# Editing a minibinder against the MJ1401 helicase ATP-binding domain

A binder at this site faced a mixed chemical problem: covering exposed leucine and isoleucine side chains while accommodating the charged residues around them. The target was the ATP-binding domain of the probable ATP-dependent helicase MJ1401 from Methanocaldococcus jannaschii.

Target sequence: KAGLLNGDDLLIISATSSGKTLIGELAGIKNLIKTGKKFLFLVPLVALANQKYLEFKERYEKLGFKVSLRVGLGRIGKKVDVETSLDADIIVGTYEGIDYLIRTKRLKDIGTVVIDEIHSLNLEERGARLDGLIGRLRFLFKEAQKIYLSATIGNPKELAKQLNAKLVLYN

Starting 70-residue minibinder: MRKRIREKILPYFLKYLAEFLPQYSPEVRRIIIEIFASDDEFYDEFAEFLKENGMQDLIEEFIEVREKRS

Computed backbone of the complex, before any changes:
């Protein structure tokens, strides 16, 4: 269908969450092995970020990769318990946590960005923030492969066009 | 590509991949194969890995994907 292209940005849509997450994960690891450039994995919620961090840490630290976690700051009086190393090979984080690092120019040498749950673009305030994050990623990290993961949505071709990404639909 | 990463990590990553590829649907497997088949630097190692692990059906899919890209 869409020949999975070396370096092309992708929008992956499926009802089966484990399949598309795996596809994004493996594309990121392939690029990391190939180039040595960082692999960023972004999710909307702190709980999801913690879960993915532990999974990736267990899988990839034994292969020699350093995995770190970046979540948003706890502005509502809670200290963020974050093990963030900007020299890590793989950074799992929330949209807000990673966007802060991008806006403050603390991230470089990015080879792959996986952005999970992108159907959040349809949410009022959250969608606008996500749209801004995507714009910054596309402008600042043009060479990084962006891989957008989404649940089933009503207008997949329109979203792929907006993201300048090749659409991968299955199931 | 850094020599250390390729020499130390690639064989272990491929072993990890072999453990779970058969668990997934043909559609997911095809997409993963397309990711690796599209990468000229990984083609020979990935093809050899599939052969060494007895994944003949996946080798045939891999070759088909490479031929379409040519």
């Amino acid at each position: 269908k869409a020949g999975l292209l070396n370096g092309d940005d992708l929008l992956i849509i499926s009802a089966t969450s484990s399949g598309k997450t795996l596809i994004g994960e493996l594309a990121g690891i392939k690029n990391l092995i190939k180039t040595g450039k960082k692999f960023l994995f972004l999710v909307p919620l702190v709980a999801l970020a913690n879960q993915k961090y532990l999974e990736f840490k267990e899988r990839y630290e034994k292969l020699g990769f350093k995995v770190s976690l970046r979540v948003g700051l706890g502005r509502i009086g809670k200290k963020v318990d974050v093990e963030t190393s900007l020299d890590a090979d793989i950074i799992v984080g929330t949209y807000e946590g990673i966007d802060y690092l991008i806006r403050t120019k603390r991230l470089k040498d990015i080879g792959t960005v996986v952005i999970d749950e992108i159907h959040s673009l349809n949410l009022e305030e959250r969608g606008a923030r996500l749209d801004g994050l995507i714009g910054r990623l596309r402008f600042l990290f043009k060479e990084a492969q962006k891989i957008y993961l989404s649940a089933t949505i009503g207008n997949p071709k329109e979203l792929a066009k907006q993201l300048n990404a090749k659409l991968v639909l299955y199931n | 590509m850094r020599k250390r990463i390729r020499e130390k990590i690639l064989p272990y990553f491929l072993k990890y991949l072999a453990e779970f590829l058969p668990q997934y649907s043909p559609e997911v497997r095809r997409i993963i194969i397309e990711i690796f088949a599209s990468d000229d630097e990984f083609y020979d190692e990935f093809a050899e890995f599939l052969k060494e692990n007895g994944m003949q059906d996946l080798i045939e899919e891999f070759i088909e994907v490479r031929e379409k890209r040519s």

All structures and outcomes here came from computational prediction, not from measurement.

## p.Ile9Ser/p.Phe13Leu

The binder was modified through p.Ile9Ser/p.Phe13Leu, and its predicted affinity held about steady. In binder helix 1, Phe13 had lain against target Leu26, Ile29 and Ile33; the smaller leucine reached only Ile29. Binder Ser9 kept the isoleucine's partners, and Ile5 gained contact with target Phe65. The starting design was retained.

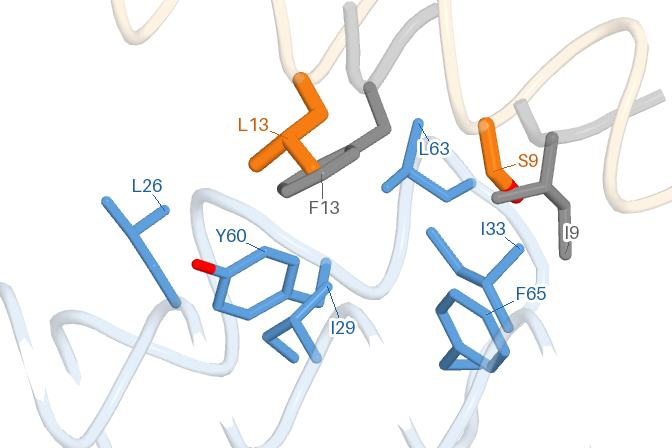
Close-up of p.Ile9Ser/p.Phe13Leu, with old side chains gray, new ones orange and target residues, including Leu26, Ile29, Ile33 and Phe65, blue. Here and below, any dashes link polar atoms that lie close in one sampled model; only those that persist from model to model count as bonds in the text.

## p.Ile9Ser

The p.Ile9Ser mutant was compared with the best design so far, and its predicted binding was better. Isoleucine had offered only nonpolar contact to target Ile33, Leu63 and Phe65. Serine stayed against Phe65 and formed a hydrogen bond to the Leu63 backbone, a plausible source of the gain. This suggested that p.Phe13Leu had offset a benefit in the previous mutant. Ser9 was carried forward.

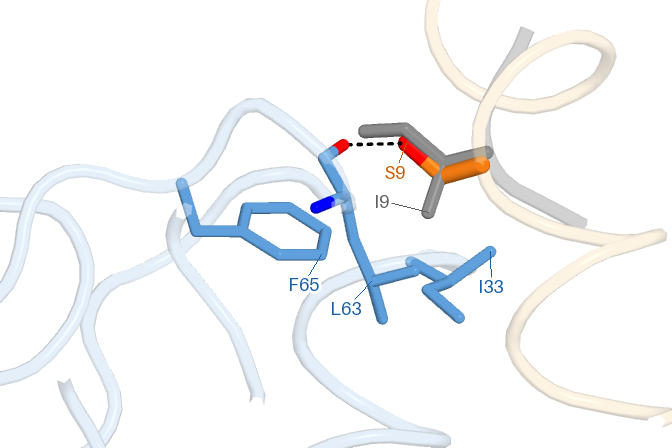
The p.Ile9Ser edit beside target Ile33, Leu63 and Phe65.

## p.Ile31Tyr

With p.Ile31Tyr, the modelled complex seemed more loosely bound. Ile31, in binder helix 2, had rested on target Ile23, Val168 and Tyr170. Tyrosine kept these partners and added target Leu4, so the contacts alone did not explain the decline. Its larger, hydroxyl-bearing ring may have fitted less comfortably. Ile31 stayed.

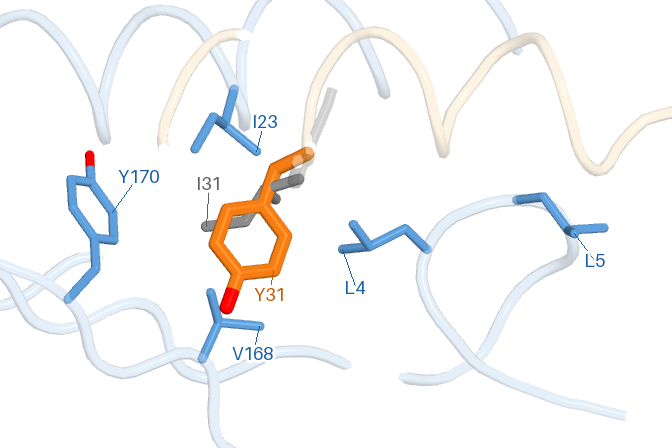
The p.Ile31Tyr edit with target Leu4, Ile23, Val168 and Tyr170.

## p.Phe13Asp/p.Phe36Val

Under p.Phe13Asp/p.Phe36Val, predicted affinity went down sharply, and the binder could not be placed reliably. Phe13 had covered target Leu26, Ile29 and Ile33, while Phe36 in helix 2 had leaned on target Lys30. Burying a carboxylate against nonpolar residues was probably costly, although its effect could not be separated from that of shrinking Phe36. Both edits were discarded.

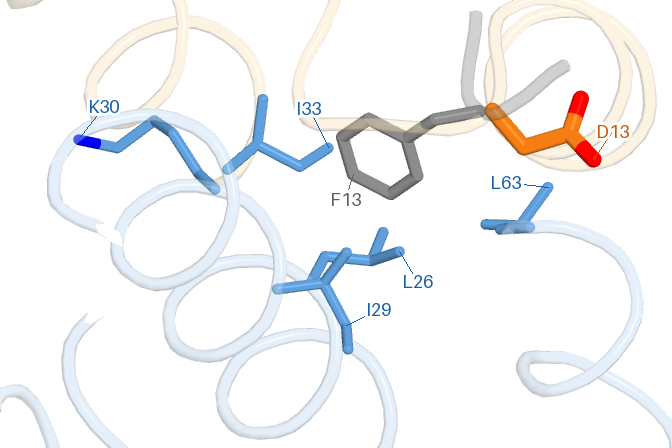
The p.Phe13Asp edit, laid onto the earlier design's pose, near target Leu26, Ile29 and Ile33.

## p.Val28Thr

The p.Val28Thr edit lowered the binder's predicted affinity. Val28 in helix 2 had fitted against target Gly19, Ile23 and Tyr170; threonine retained only Ile23. The two side chains have similar shapes, so exchanging a methyl for a hydroxyl probably made this position too polar. A salt bridge appeared between binder Arg2 and target Asp89, but the mutant was set aside.

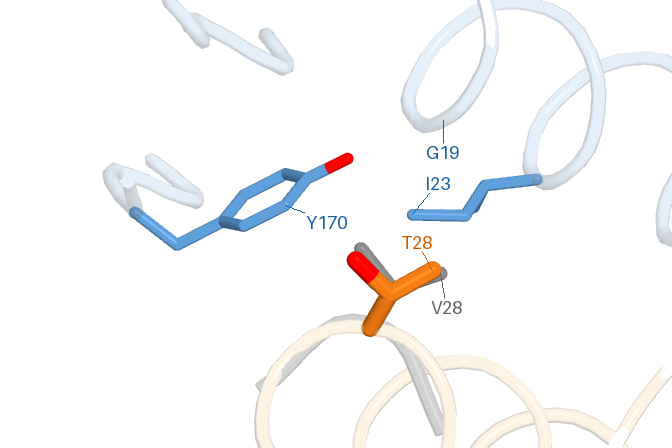
The p.Val28Thr edit among target Gly19, Ile23 and Tyr170.

## p.Phe42Tyr

Against the best design so far, the p.Phe42Tyr mutant was predicted to bind far worse. Phe42 in binder helix 3 had contacted target Lys30, Ile33 and Lys34, whereas the mutant had no dependable binding arrangement. The added hydroxyl may have lacked room or a hydrogen-bond partner, either at the interface or within the binder. Phe42 was retained.

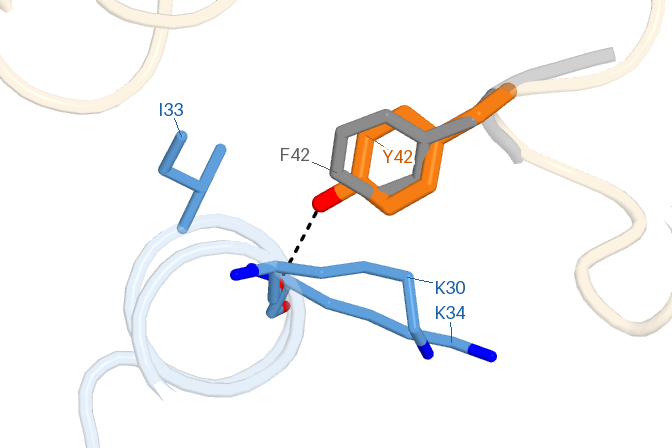
The p.Phe42Tyr edit with target Lys30, Ile33 and Lys34.

## p.Arg6Lys/p.Asp39His/p.Glu41Ala

With p.Arg6Lys/p.Asp39His/p.Glu41Ala, the modelled complex seemed much more loosely bound, and its geometry became uncertain. Binder Arg6 had touched target Ile33, and Glu41 had touched target Lys34. Asp39, in a binder loop, had formed salt bridges with target Lys30 and Lys34. Removing negative charge beside these lysines was a likely cause, though no edit was isolated. None was kept.

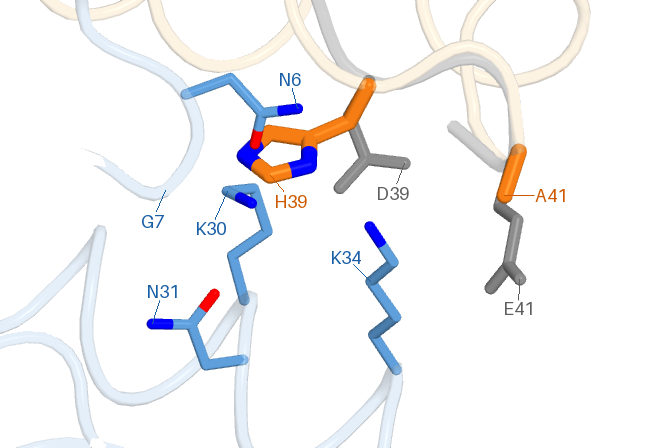
The p.Asp39His/p.Glu41Ala edits, laid onto the earlier design's pose, near target Lys30 and Lys34.

## p.Tyr24Gln/p.Arg69Leu

Under p.Tyr24Gln/p.Arg69Leu, predicted affinity went up substantially. Tyr24, in a binder loop, had rested on target Leu22, which glutamine merely grazed. Arg69 in helix 4 had brushed target Gly3, while leucine found no consistent partner. Binder Arg6 also lost contact with target Ile33. These changes did not explain the improvement. Both edits were carried forward.

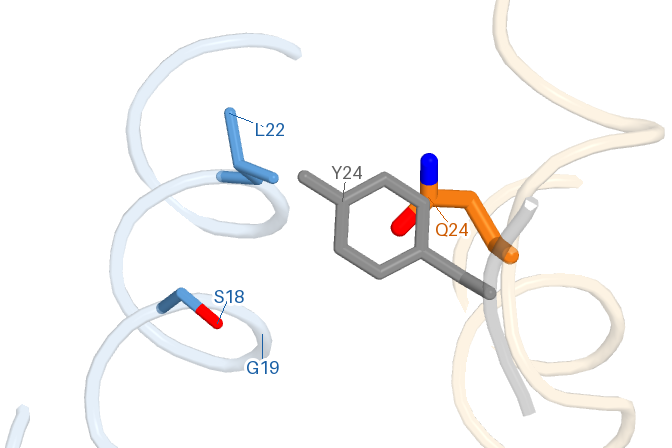
The p.Tyr24Gln edit beside target Ser18, Gly19 and Leu22.

## p.Arg2Ser/p.Tyr12Phe

The binder was altered through p.Arg2Ser/p.Tyr12Phe, and its computed affinity hardly moved. Near the binder's amino terminus, serine lost the arginine's contact with target Gly36. In helix 1, phenylalanine met target Leu63 as tyrosine had, suggesting that the hydroxyl was dispensable. Binder Glu27 gained a hydrogen bond to the backbone of target Asn171. Neither edit was adopted.

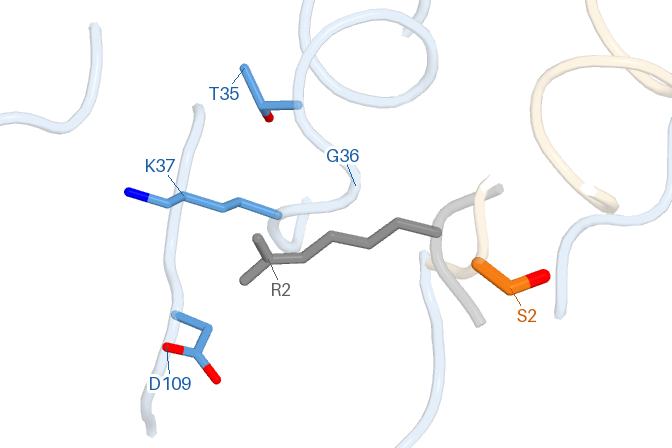
The p.Arg2Ser edit near target Thr35, Gly36 and Lys37.

## p.Ser38Tyr/p.Asp39Trp/p.Phe42Asp

The p.Ser38Tyr/p.Asp39Trp/p.Phe42Asp mutant was judged far worse in predicted binding and gave no trustworthy model of the complex. Binder Ser38 had hydrogen-bonded to the backbone of target Asn6, while Asp39 and Phe42 had engaged target Lys30 and Lys34. Bulky rings replaced small polar groups, and a charge replaced a nonpolar ring; any of these could have disrupted the fit. All were discarded.

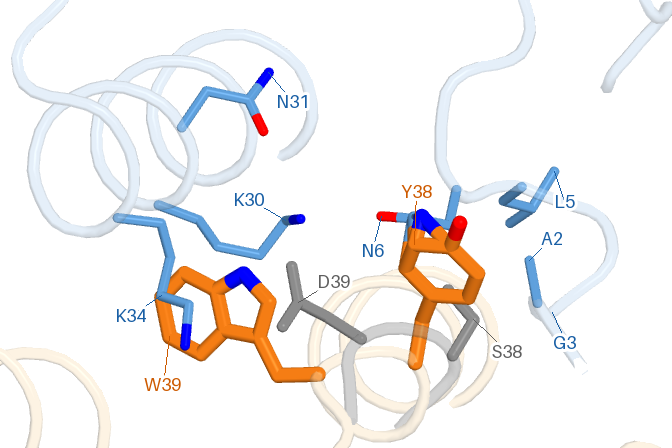
The p.Ser38Tyr/p.Asp39Trp edits with target Leu5, Asn6, Lys30 and Lys34.

## p.Tyr12His/p.Leu17Ala/p.Glu34Met

With p.Tyr12His/p.Leu17Ala/p.Glu34Met, the modelled complex seemed more tightly bound. In binder helix 1, His12 preserved contact with target Leu63, and Ala17 gave up a marginal contact with target Leu26. In helix 2, Met34 skimmed target Leu4 where glutamate had skimmed Leu5. Binder Tyr16 gained target Leu63, while Ile35 and Phe42 lost target Lys30 and Ile33, respectively. Subtle repacking may have helped, but no single edit could be credited. All three were carried forward.

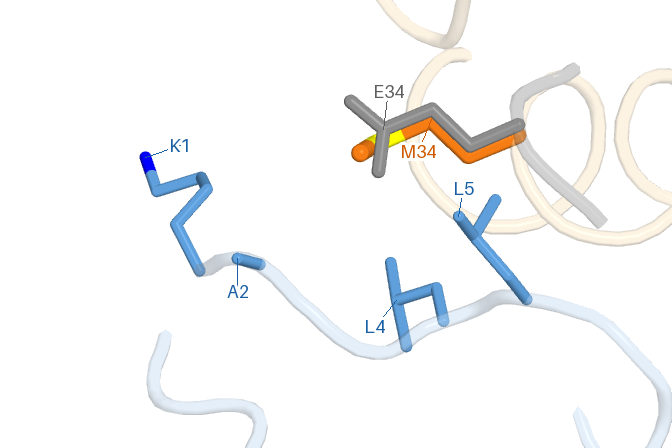
The p.Glu34Met edit beside target Leu4 and Leu5.

## p.Ile5Arg/p.Phe13Leu/p.Phe62Ser

Under p.Ile5Arg/p.Phe13Leu/p.Phe62Ser, predicted affinity dropped steeply. Arg5 in binder helix 1 kept the isoleucine's contact with target Phe65, adding a salt bridge to target Asp89 and a hydrogen bond to the target Gly64 backbone. However, binder Ser9 lost its hydrogen bond, and position 13 exchanged target Leu26 for Lys30. Position 62 in helix 4 had no lasting target contact with either side chain. The edits were not kept.

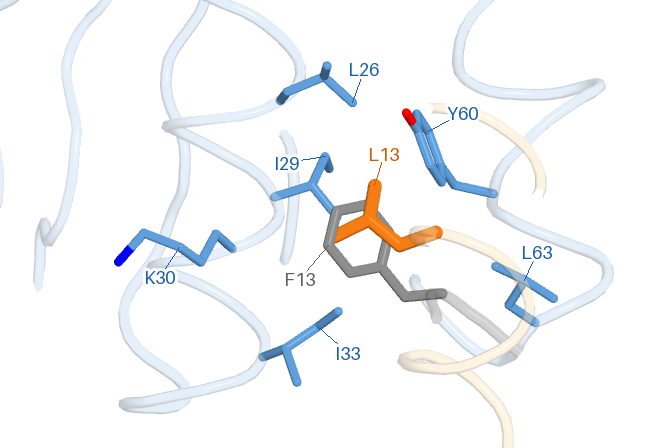
The p.Phe13Leu edit among target Leu26, Ile29, Lys30 and Ile33.

## p.Ile5Arg

When the binder was modified through p.Ile5Arg alone, its predicted affinity fell sharply. Arginine again paired with target Asp89, this time losing target Phe65. As in the previous mutant, binder Ser9 lost its hydrogen bond to target Leu63, and Tyr16 lost contact with that residue. The salt bridge apparently came at the expense of a better seating of helix 1. Ile5 stayed.

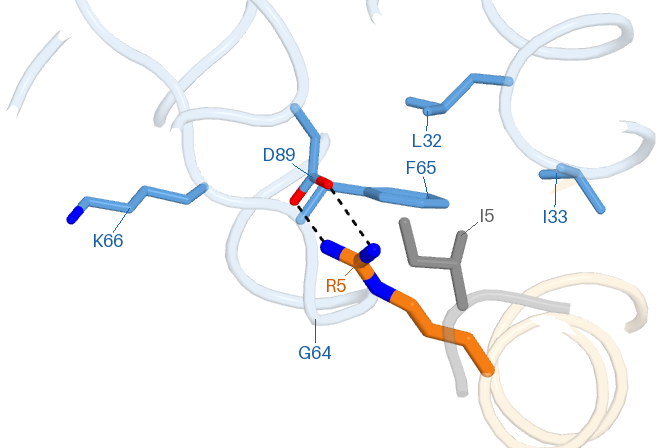
The p.Ile5Arg edit with target Gly64, Phe65 and Asp89.

## p.Arg2Ala/p.Arg6Lys/p.Tyr16Glu

Compared with the best design so far, p.Arg2Ala/p.Arg6Lys/p.Tyr16Glu gave far worse predicted binding. Ala2 could not keep the arginine's salt bridge to target Asp89, and Lys6 scarcely reached target Ile33, on which Arg6 had rested. In helix 1, Tyr16 had spanned target Leu26, Arg59 and Leu63; glutamate instead paired with target Lys62. Lost aromatic packing plausibly contributed, alongside the other losses. The mutant was discarded.

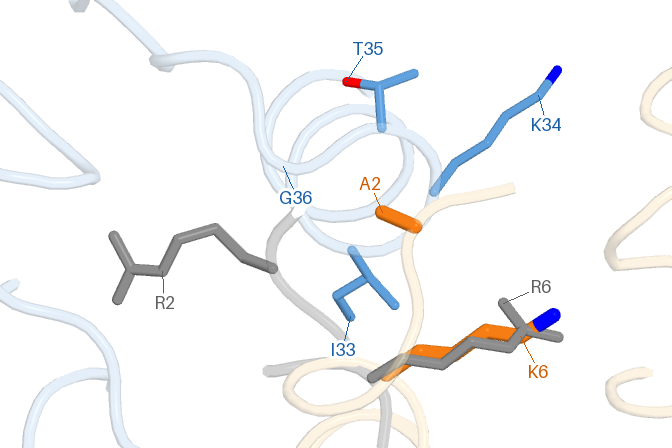
The p.Arg2Ala/p.Arg6Lys edits, with the old binder laid onto the new pose, near target Ile33, Thr35 and Gly36.

## p.Asp57Lys

With p.Asp57Lys, the modelled complex seemed about as tightly bound. Neither side chain at this position in binder helix 4 made persistent contact with the target, which probably explained why charge reversal mattered little. Asp57 was retained.

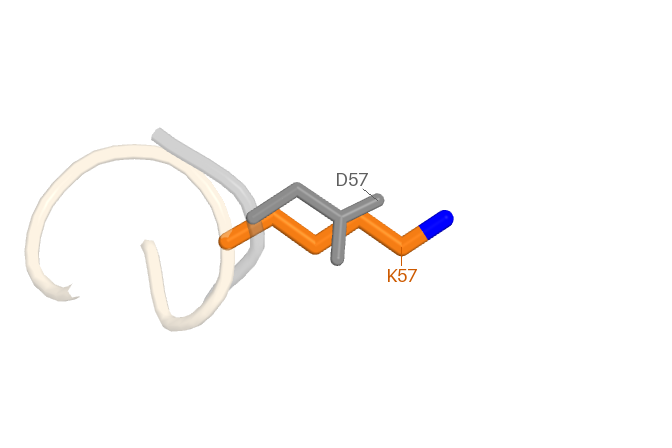
The p.Asp57Lys edit, with no target residue close enough to draw.

## p.Glu41Asp

Under p.Glu41Asp, predicted affinity held roughly steady. Glu41 in binder helix 3 no longer had a regular target partner, and aspartate found none either. Shortening it while preserving its charge appeared harmless, but the edit was not adopted.

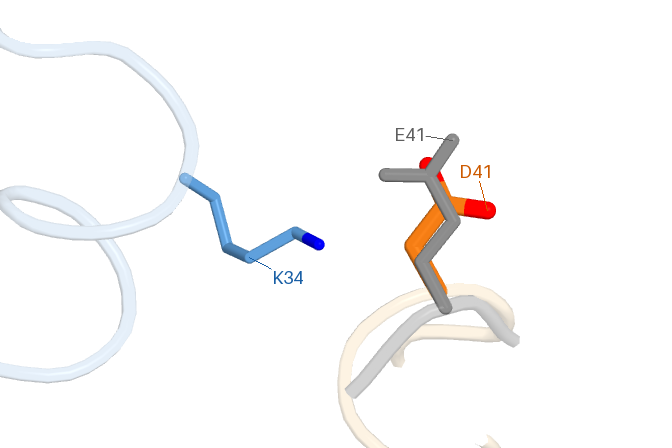
The p.Glu41Asp edit near target Lys34.

## The final design and what the target favored

The best design overall carried p.Ile9Ser/p.Tyr12His/p.Leu17Ala/p.Tyr24Gln/p.Glu34Met/p.Arg69Leu. Its predicted binding was far better than that of the starting design, and its interface was modelled with confidence.

Final sequence: MRKRIREKSLPHFLKYAAEFLPQQSPEVRRIIIMIFASDDEFYDEFAEFLKENGMQDLIEEFIEVREKLS

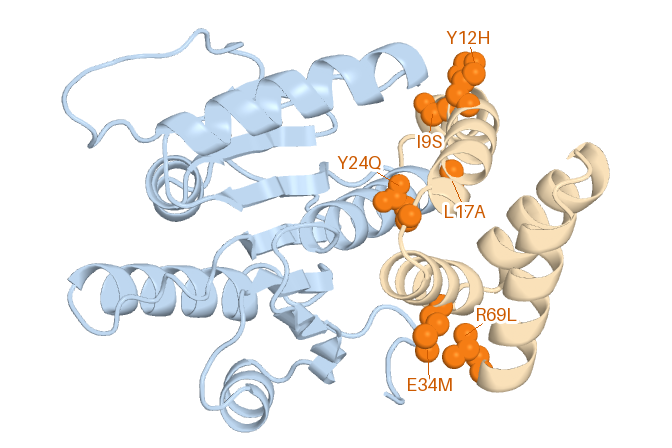
The whole final complex, with the target pale blue, the binder pale orange and side chains that differ from the start as orange spheres.

The predictions favored a nonpolar centre. Binder Phe13, Tyr16 and Phe20 supplied aromatic rings around target Leu26, while the branched aliphatic Val28 and Ile31 covered target Ile23 and Tyr170. At one edge, they favored a small hydrogen-bonding residue, binder Ser9, at the target Leu63 backbone, with nonpolar Ile5 against target Phe65. At another, acidic binder Asp39 paired with target Lys30 and Lys34, while binder Phe36 and Phe42 lay against the first of those lysines.

The predictions argued against arginine at binder position 5 and against hydroxyl-bearing replacements at positions 28, 31 and 42. Less directly, because the edits came in combination, they disfavored exchanging interface aromatics for acids or removing the negative charge facing the target's lysines. New salt bridges were best avoided where they displaced existing packing and hydrogen bonds.